The difficulty with this site on primosomal protein N, a DNA replication restart protein, here from Bacteroidota, was its mixed chemistry. Aromatic and aliphatic side chains, mostly on helices, lay among polar side chains and backbone groups, so a binder had to cover greasy surface without leaving buried polar atoms unpaired.

Target sequence: MKKFVDVIVPLPIANQYTYSLPQEMEEMVQIGCRVVVPFGKKKFYTAIVTNVHYAAPEGYETKDIAEVLDSSPVLLPKQYEFWQWLAEYYLCTLGDVYKAAIPSGMKLESETLVV

Starting minibinder, 94 residues: MIFIFNEYYTPEELEKEQLKELRKVAKKKGLKKEDLKYLEKVIRKIFSKLRKNGGSPEFRRQAEIDIHAIFSFFLKHPKFDKKLRKKIKESLIN

Here is the predicted structure of the unmutated complex.
């Protein structure tokens, strides 16, 4: 049964996106961990996993996450709840909160992942 | 801002540097003394929690995220009403 992850990307357009979780990464990924995801044309972003589930999203085919960056969560459930509250309080997106709250050195942006 | 978490600095050294930086930024932005005093309290509590948990890399990383939010989000959007202060206490301190 295929697993999916929902992630926060550091972009103001959408709060969360869904990606396919490759089988070889299933034991490494936890809620709150950073992952590298492809987004749009040849761009990669560091995203944070907010959910792991089995429901394929409607309306598009998912891409695989490219890499798992953390062995343990960097965002705890209480912090995620706080970020959701902040987005509502300040009338912005979760992506805006993530972009502001996570140091730039912890967020990868590139046209092509070099590995 | 000069917040860098790594194993070369103690929590005490990092706390001192963050409080120093907060006061510098607060002066530049004209932050009310009450708001500055409140944010100093929040920073001290974050580091107290970090020391209580042994300063492990996991807790250092989480503390870095909370401190960065202060400098990058709250100080950029200063709105320290009663509702926000209560939520910060519930989410970051407790």
């Amino acid at each position: 049964m295929k697993k999916f992850v929902d992630v926060i990307v550091p972009l103001p357009i959408a709060n969360q996106y869904t990606y396919s979780l490759p089988q070889e990464m299933e034991e490494m990924v936890q809620i709150g961990c950073r992952v590298v995801v492809p987004f749009g044309k040849k761009k990669f972003y560091t995203a944070i996993v907010t959910n792991v589930h089995y429901a394929a999203p409607e309306g598009y085919e998912t891409k695989d996450i490219a890499e798992v960056l953390d062995s343990s969560p960097v965002l705890l459930p209480k912090q995620y709840e706080f970020w959701q509250w902040l987005a509502e309080y300040y009338l912005c997106t979760l992506g805006d909160v993530y972009k502001a709250a996570i140091p730039s050195g912890m967020k990868l942006e590139s046209e092509t992942l070099v590995v | 801002m000069i917040f860098i978490f790594n194993e070369y600095y103690t929590p005490e050294e990092l706390e001192k540097e963050q409080l120093k930086e907060l006061r510098k930024v607060a002066k530049k932005k004209g932050l009310k003394k009450e708001d500055l005093k409140y944010l100093e309290k929040v920073i001290r509590k974050i580091f107290s929690k970090l020391r209580k948990n042994g300063g492990s890399p996991e807790f250092r990383r989480q503390a870095e995220i909370d401190i960065h939010a202060i400098f990058s989000f709250f100080l950029k959007h200063p709105k320290f009403d009663k509702k926000l202060r209560k939520k910060i206490k519930e989410s970051l301190i407790n």

All structures and binding effects here were computed, not measured. A script chose the substitutions, all in the binder, and made each mutant from the running best. At the start, binder helix 3 ran from target V74 and Q79 across to the A100–P103 stretch, the following loop met target Y89 and Y90, and helix 4 covered target F82 and W85.

When H68→L/S72→A was introduced, the predicted complex was about as tight as before. In helix 3, H68 had hydrogen-bonded to the backbone of target A100 and A101 and rested against A101, I102 and P103, whereas leucine touched only P103. Alanine kept the serine's contact with target A100, and the backbone of binder K79 gained a hydrogen bond to target Y90, which may have offset the losses. The starting design remained the running best.

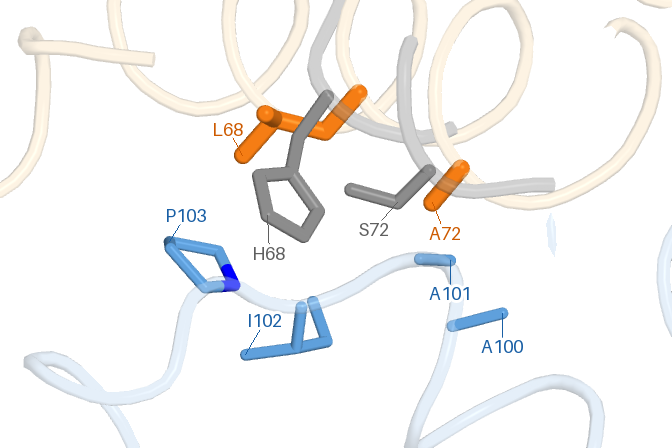
H68→L/S72→A beside target A100, A101, I102 and P103, with old side chains in gray, new ones in orange and target residues in blue. The close-ups each come from a single predicted structure, whose polar contacts are dashed; some don't hold up in repeat predictions, and the text doesn't count them.

Predicted affinity after H68→L/S91→N stood below that of the running best. Leucine could not supply the histidine's hydrogen bonds, and asparagine put a larger polar group where S91, in helix 4, had met target F82. The mutant could not be placed reliably on the target, so any structural explanation was guesswork.

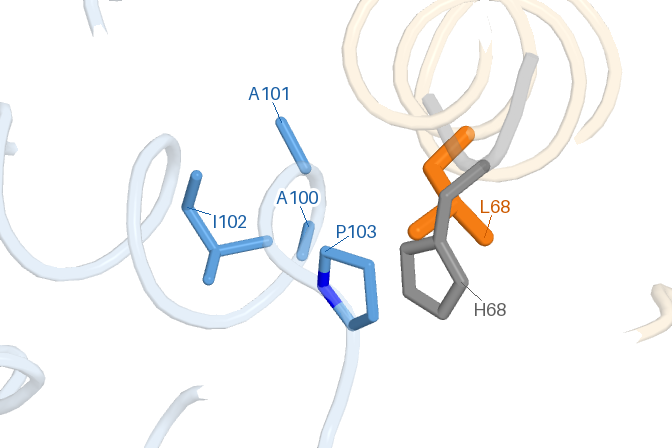
H68→L with target A100, A101, I102 and P103.

Adding D81→F to the binder was expected to make binding far weaker. The aspartate, in the loop between helices 3 and 4, had hydrogen-bonded to target Y89. Phenylalanine had no polar group to offer and much more bulk to fit into the loop. Either could have mattered, but there was no trustworthy model of the complex to check.

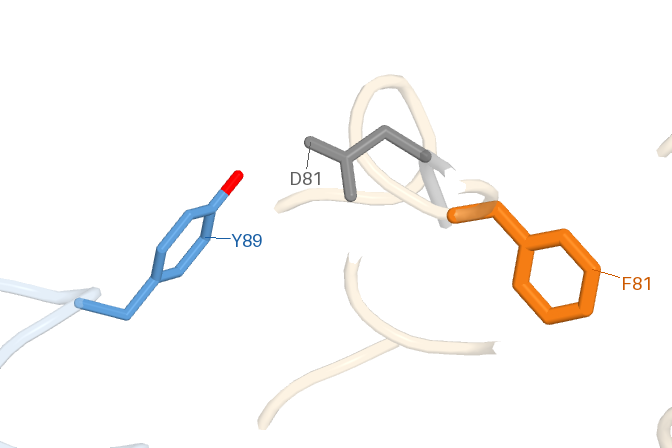
D81→F with target Y89.

The H68→Y/K87→E mutant had lower predicted affinity than the running best. Tyrosine brought a larger ring to the position facing target A100–P103, while glutamate shortened and reversed the charge of a helix 4 side chain that had lain across target F82 and W85. Aromatic faces generally suit lysine better than a carboxylate, but the binding geometry was uncertain and neither substitution could be singled out.

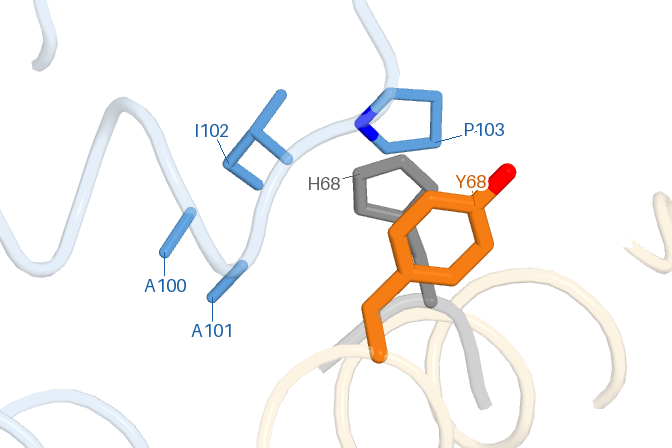
H68→Y with target A100, A101, I102 and P103.

F73→M, compared with the running best, was predicted to enhance affinity greatly. The helix 3 phenylalanine had contacted target L86, Y90, V97 and A100, and methionine kept all but L86. Around it, binder Q62 gained hydrogen bonds to target Q79 and the V74 backbone, and binder I70 replaced F74 against target F82. Binder I65 lost target V74, and H68 lost its bond to the target A100 backbone. The flexible thioether plausibly fitted this hydrophobic patch better than a rigid ring, letting the helix settle differently. F73→M was carried forward.

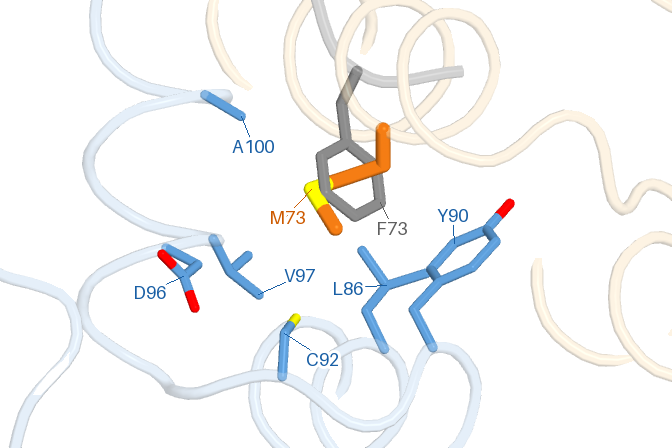
F73→M among target L86, Y90, C92, D96, V97 and A100.

When I4→V/S91→F was introduced, the modelled complex was tighter. Position 4 had no lasting contact with the target in either form. S91 had touched only target F82, while phenylalanine also reached K78 and Q79, although binder L92 left F82 and S72 lost a hydrogen bond to the target A100 backbone. The broader aromatic contact was the likelier cause, but it was not tested alone. Both substitutions joined the running best.

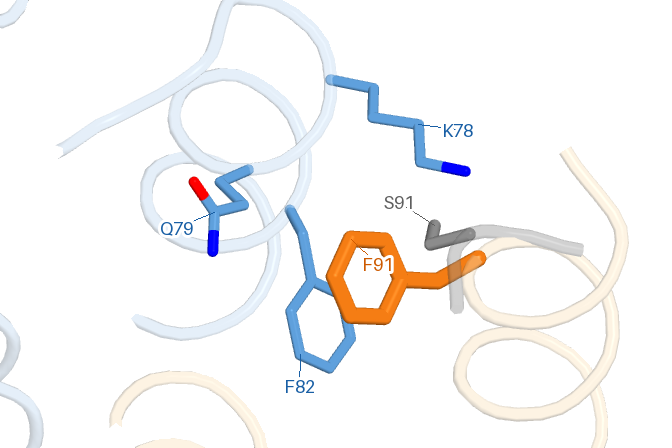
S91→F with target K78, Q79 and F82.

Computed affinity after F74→L/K83→V fell far below that of the running best. F74, in helix 3, had only grazed target Y90, and leucine made no persistent contact. In helix 4, valine still met target W85 and Y89, as the lysine had. Elsewhere, binder Q62 lost its hydrogen bonds and I70 came off target F82, despite gains such as binder A69 against target A101. That suggested a shift of helix 3 rather than a purely local defect.

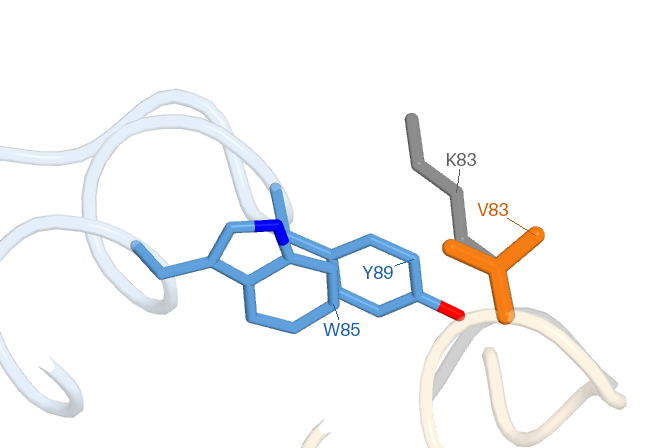
K83→V with target W85 and Y89.

Adding H68→I/L84→I was predicted to weaken binding. I68 kept the histidine's contacts with target A101 and P103, and I84, in helix 4, added target Y90 to W85 and Y89. Binder S72 regained its bond to the target A100 backbone, but M73 lost touch with that alanine. Beta-branched side chains may have sat less comfortably in these helices, though the contacts did not settle it.

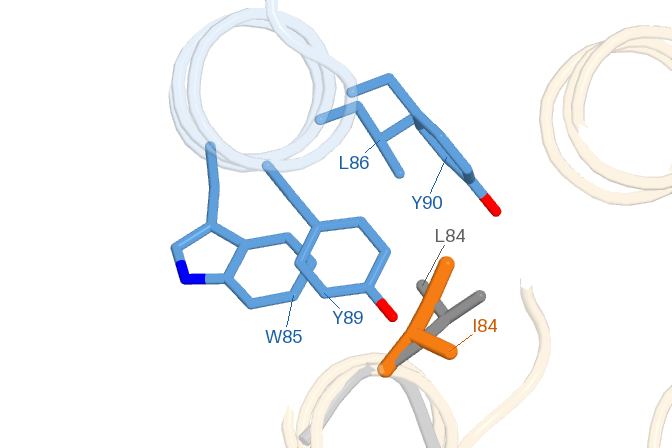
L84→I with target W85, L86, Y89 and Y90.

For the D81→S mutant, predicted affinity was similar to that of the running best. Serine preserved the hydrogen bond to target Y89 but not the aspartate's packing against it. Binder K83 also left Y89, and the backbone of binder K79 switched its hydrogen bond from target Y90 to Y89. Set beside the phenylalanine result, this suggested that a small polar residue sufficed here, even uncharged. The running best kept D81.

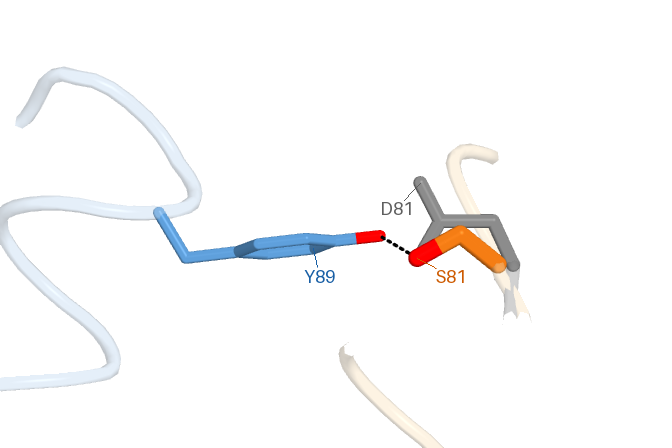
D81→S with target Y89.

Q62→E/H68→R, compared with the running best, was predicted to enhance affinity. In helix 3, glutamate stayed against target L76 but gave up the glutamine's hydrogen bonds to target Q79 and V74. Arginine retained the contacts with target A101 and P103 and added hydrogen bonds to the backbone of A100 and A101. Carbonyls near the end of a helix are natural partners for a guanidinium group, which could explain the gain, although the two substitutions were never separated. Both were carried forward.

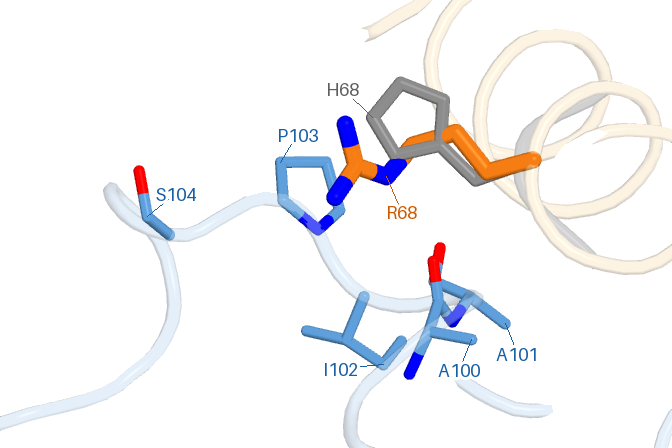
H68→R with target A100, A101, I102, P103 and S104.

When Y38→F was introduced, the complex was essentially no different in predicted strength. This helix 2 position made no sustained contact with the target, with or without its hydroxyl. Binder R61 moved from target M106 to L108, E64 moved from target P103 to M106, and K79 lost its backbone bond to target Y90, apparently with little net effect. The substitution was not kept.

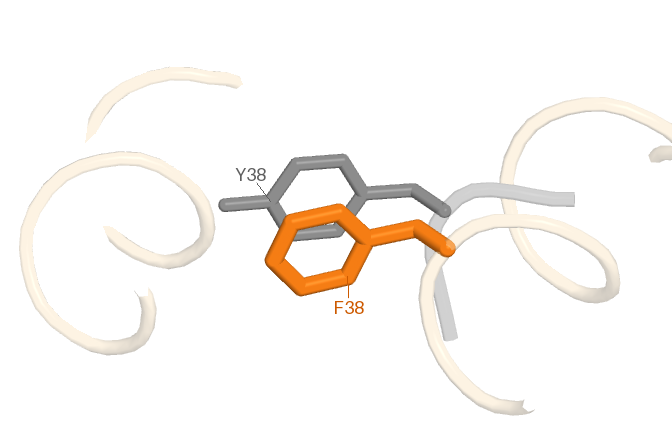
Y38→F, with no target residue near enough to be drawn.

Predicted affinity after R60→Q/H77→Y stood level with that of the running best. Position 60, in helix 3, had no steady partner on the target before or after. In the loop, H77 had rested on target Y90, and tyrosine extended to C92 as well. Binder K79 gained contacts with target Y89 and Y90, and binder M1 replaced E64 against target P103. The extra contacts brought no evident benefit, and the running best stayed.

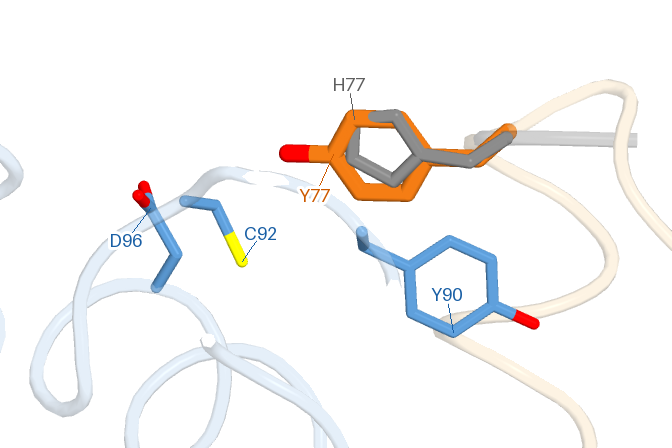
H77→Y, from the R60→Q/H77→Y mutant, with target Y90, C92 and D96.

Adding H77→Y alone was expected to make binding much weaker. Tyrosine again reached target Y90 and C92. Binder R61 lost target M106 and K87 lost target F82, while binder L92 gained F82 and F91 gained target E81. These exchanges did not explain so large a drop, or why it was absent when R60→Q came along.

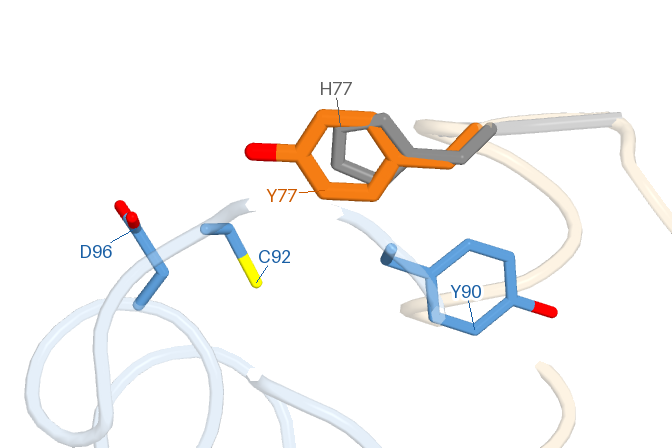
H77→Y with target Y90, C92 and D96.

The D81→E/L84→I mutant came out far lower in predicted affinity than the running best. Glutamate still hydrogen-bonded to target Y89 but no longer lay against it, and isoleucine kept target W85 and Y89. Binder S72 and M73 both lost target A100, and K79 lost its packing with target Y89. A longer acid and a differently branched neighbour may have displaced the loop and the end of helix 3, conservative as both changes looked.

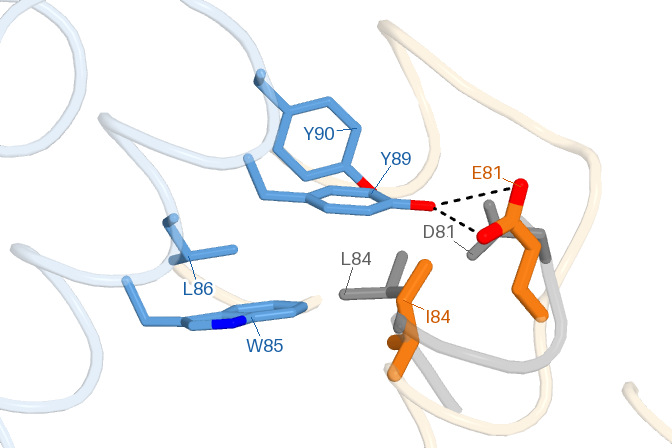
D81→E/L84→I with target W85, L86, Y89 and Y90.

D66→L, compared with the running best, was predicted to reduce affinity. The helix 3 aspartate had hydrogen-bonded to target Q79. Leucine did so only through its backbone, while picking up target F82. Binder E62 lost target L76 and E64 lost target P103, and new contacts, including a salt bridge from binder E7 to target K107, did not make up the difference. A polar side chain seemed to suit the Q79 amide better than added hydrocarbon.

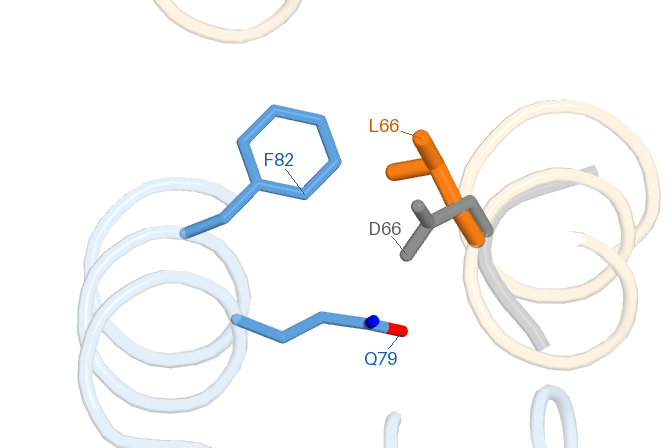
D66→L with target Q79 and F82.

When H77→Y/L84→F was introduced, the modelled complex was weaker. Tyrosine added target C92 to Y90, phenylalanine added target Y90 to W85 and Y89, and the backbone of binder N94 bonded to target K78. With nothing lost, the contacts offered no explanation, though two larger rings might have crowded target Y90.

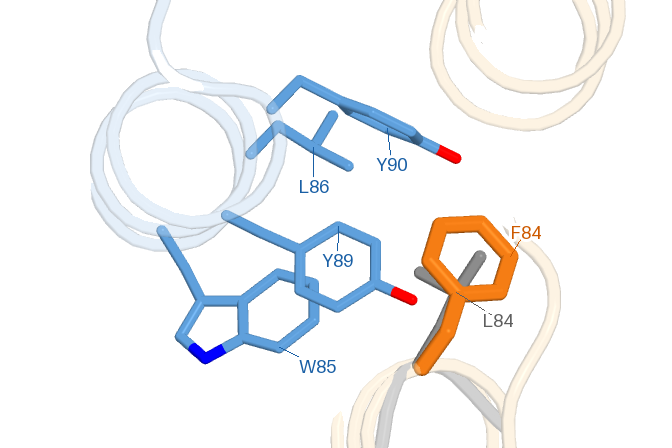
L84→F with target W85, L86, Y89 and Y90.

Computed affinity after H77→Y/F91→Y was about level with that of the running best. Y77 once more spanned target Y90 and C92, and Y91 met target K78, Q79 and F82 just as phenylalanine had. Binder R61 and E64 shifted to target L108 and M106, respectively. Position 91 appeared to accept either ring, but it was unclear why this pair escaped the penalty of H77→Y alone. Neither substitution was kept.

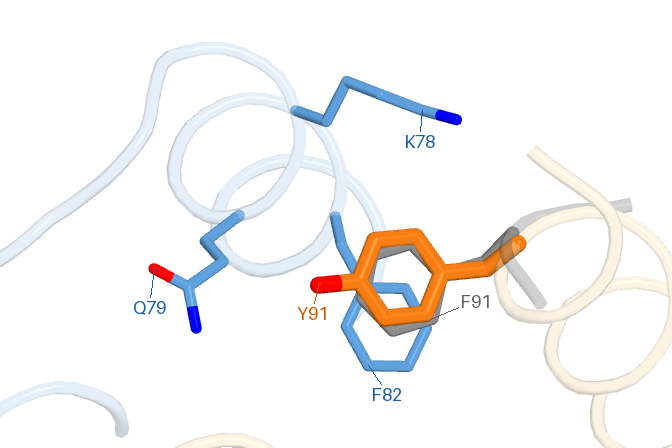
F91→Y with target K78, Q79 and F82.

The best design overall was I4→V/Q62→E/H68→R/F73→M/S91→F, predicted to bind far more tightly than the start, with a confidently modelled interface.

Final sequence: MIFVFNEYYTPEELEKEQLKELRKVAKKKGLKKEDLKYLEKVIRKIFSKLRKNGGSPEFRREAEIDIRAIFSMFLKHPKFDKKLRKKIKEFLIN

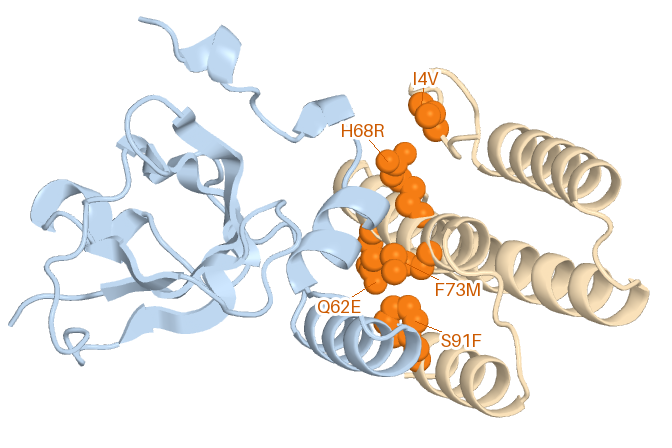
The final complex, with the target in pale blue, the binder in pale orange and side chains that differ from the start as orange spheres.

For this target, the predictions favored well-fitted hydrophobic side chains bordered by specific polar ones. The clearest preference was methionine over phenylalanine at binder position 73, against target Y90, V97 and A100. They also favored an aromatic ring at 91 over target K78, Q79 and F82, and arginine at 68 for the target A100 and A101 backbone, though each arrived with a second substitution. Aspartate at 66 suited target Q79, and a short hydrogen-bonding residue at 81, aspartate or serine, suited target Y89. Binder I70, K83, L84, K87 and I88 completed the cover over target F82, W85 and Y89.

The predictions disfavored replacing those aspartates with large hydrophobic residues, and gave no reason to put tyrosine at 77. Changes at binder positions 74, 83, 84 and 87 appeared only in double mutants with weaker predicted binding, so the original residues were the safer choice there. Touching more of the target was not enough in itself, and several of the largest predicted effects came with contact changes well away from the substituted side chain.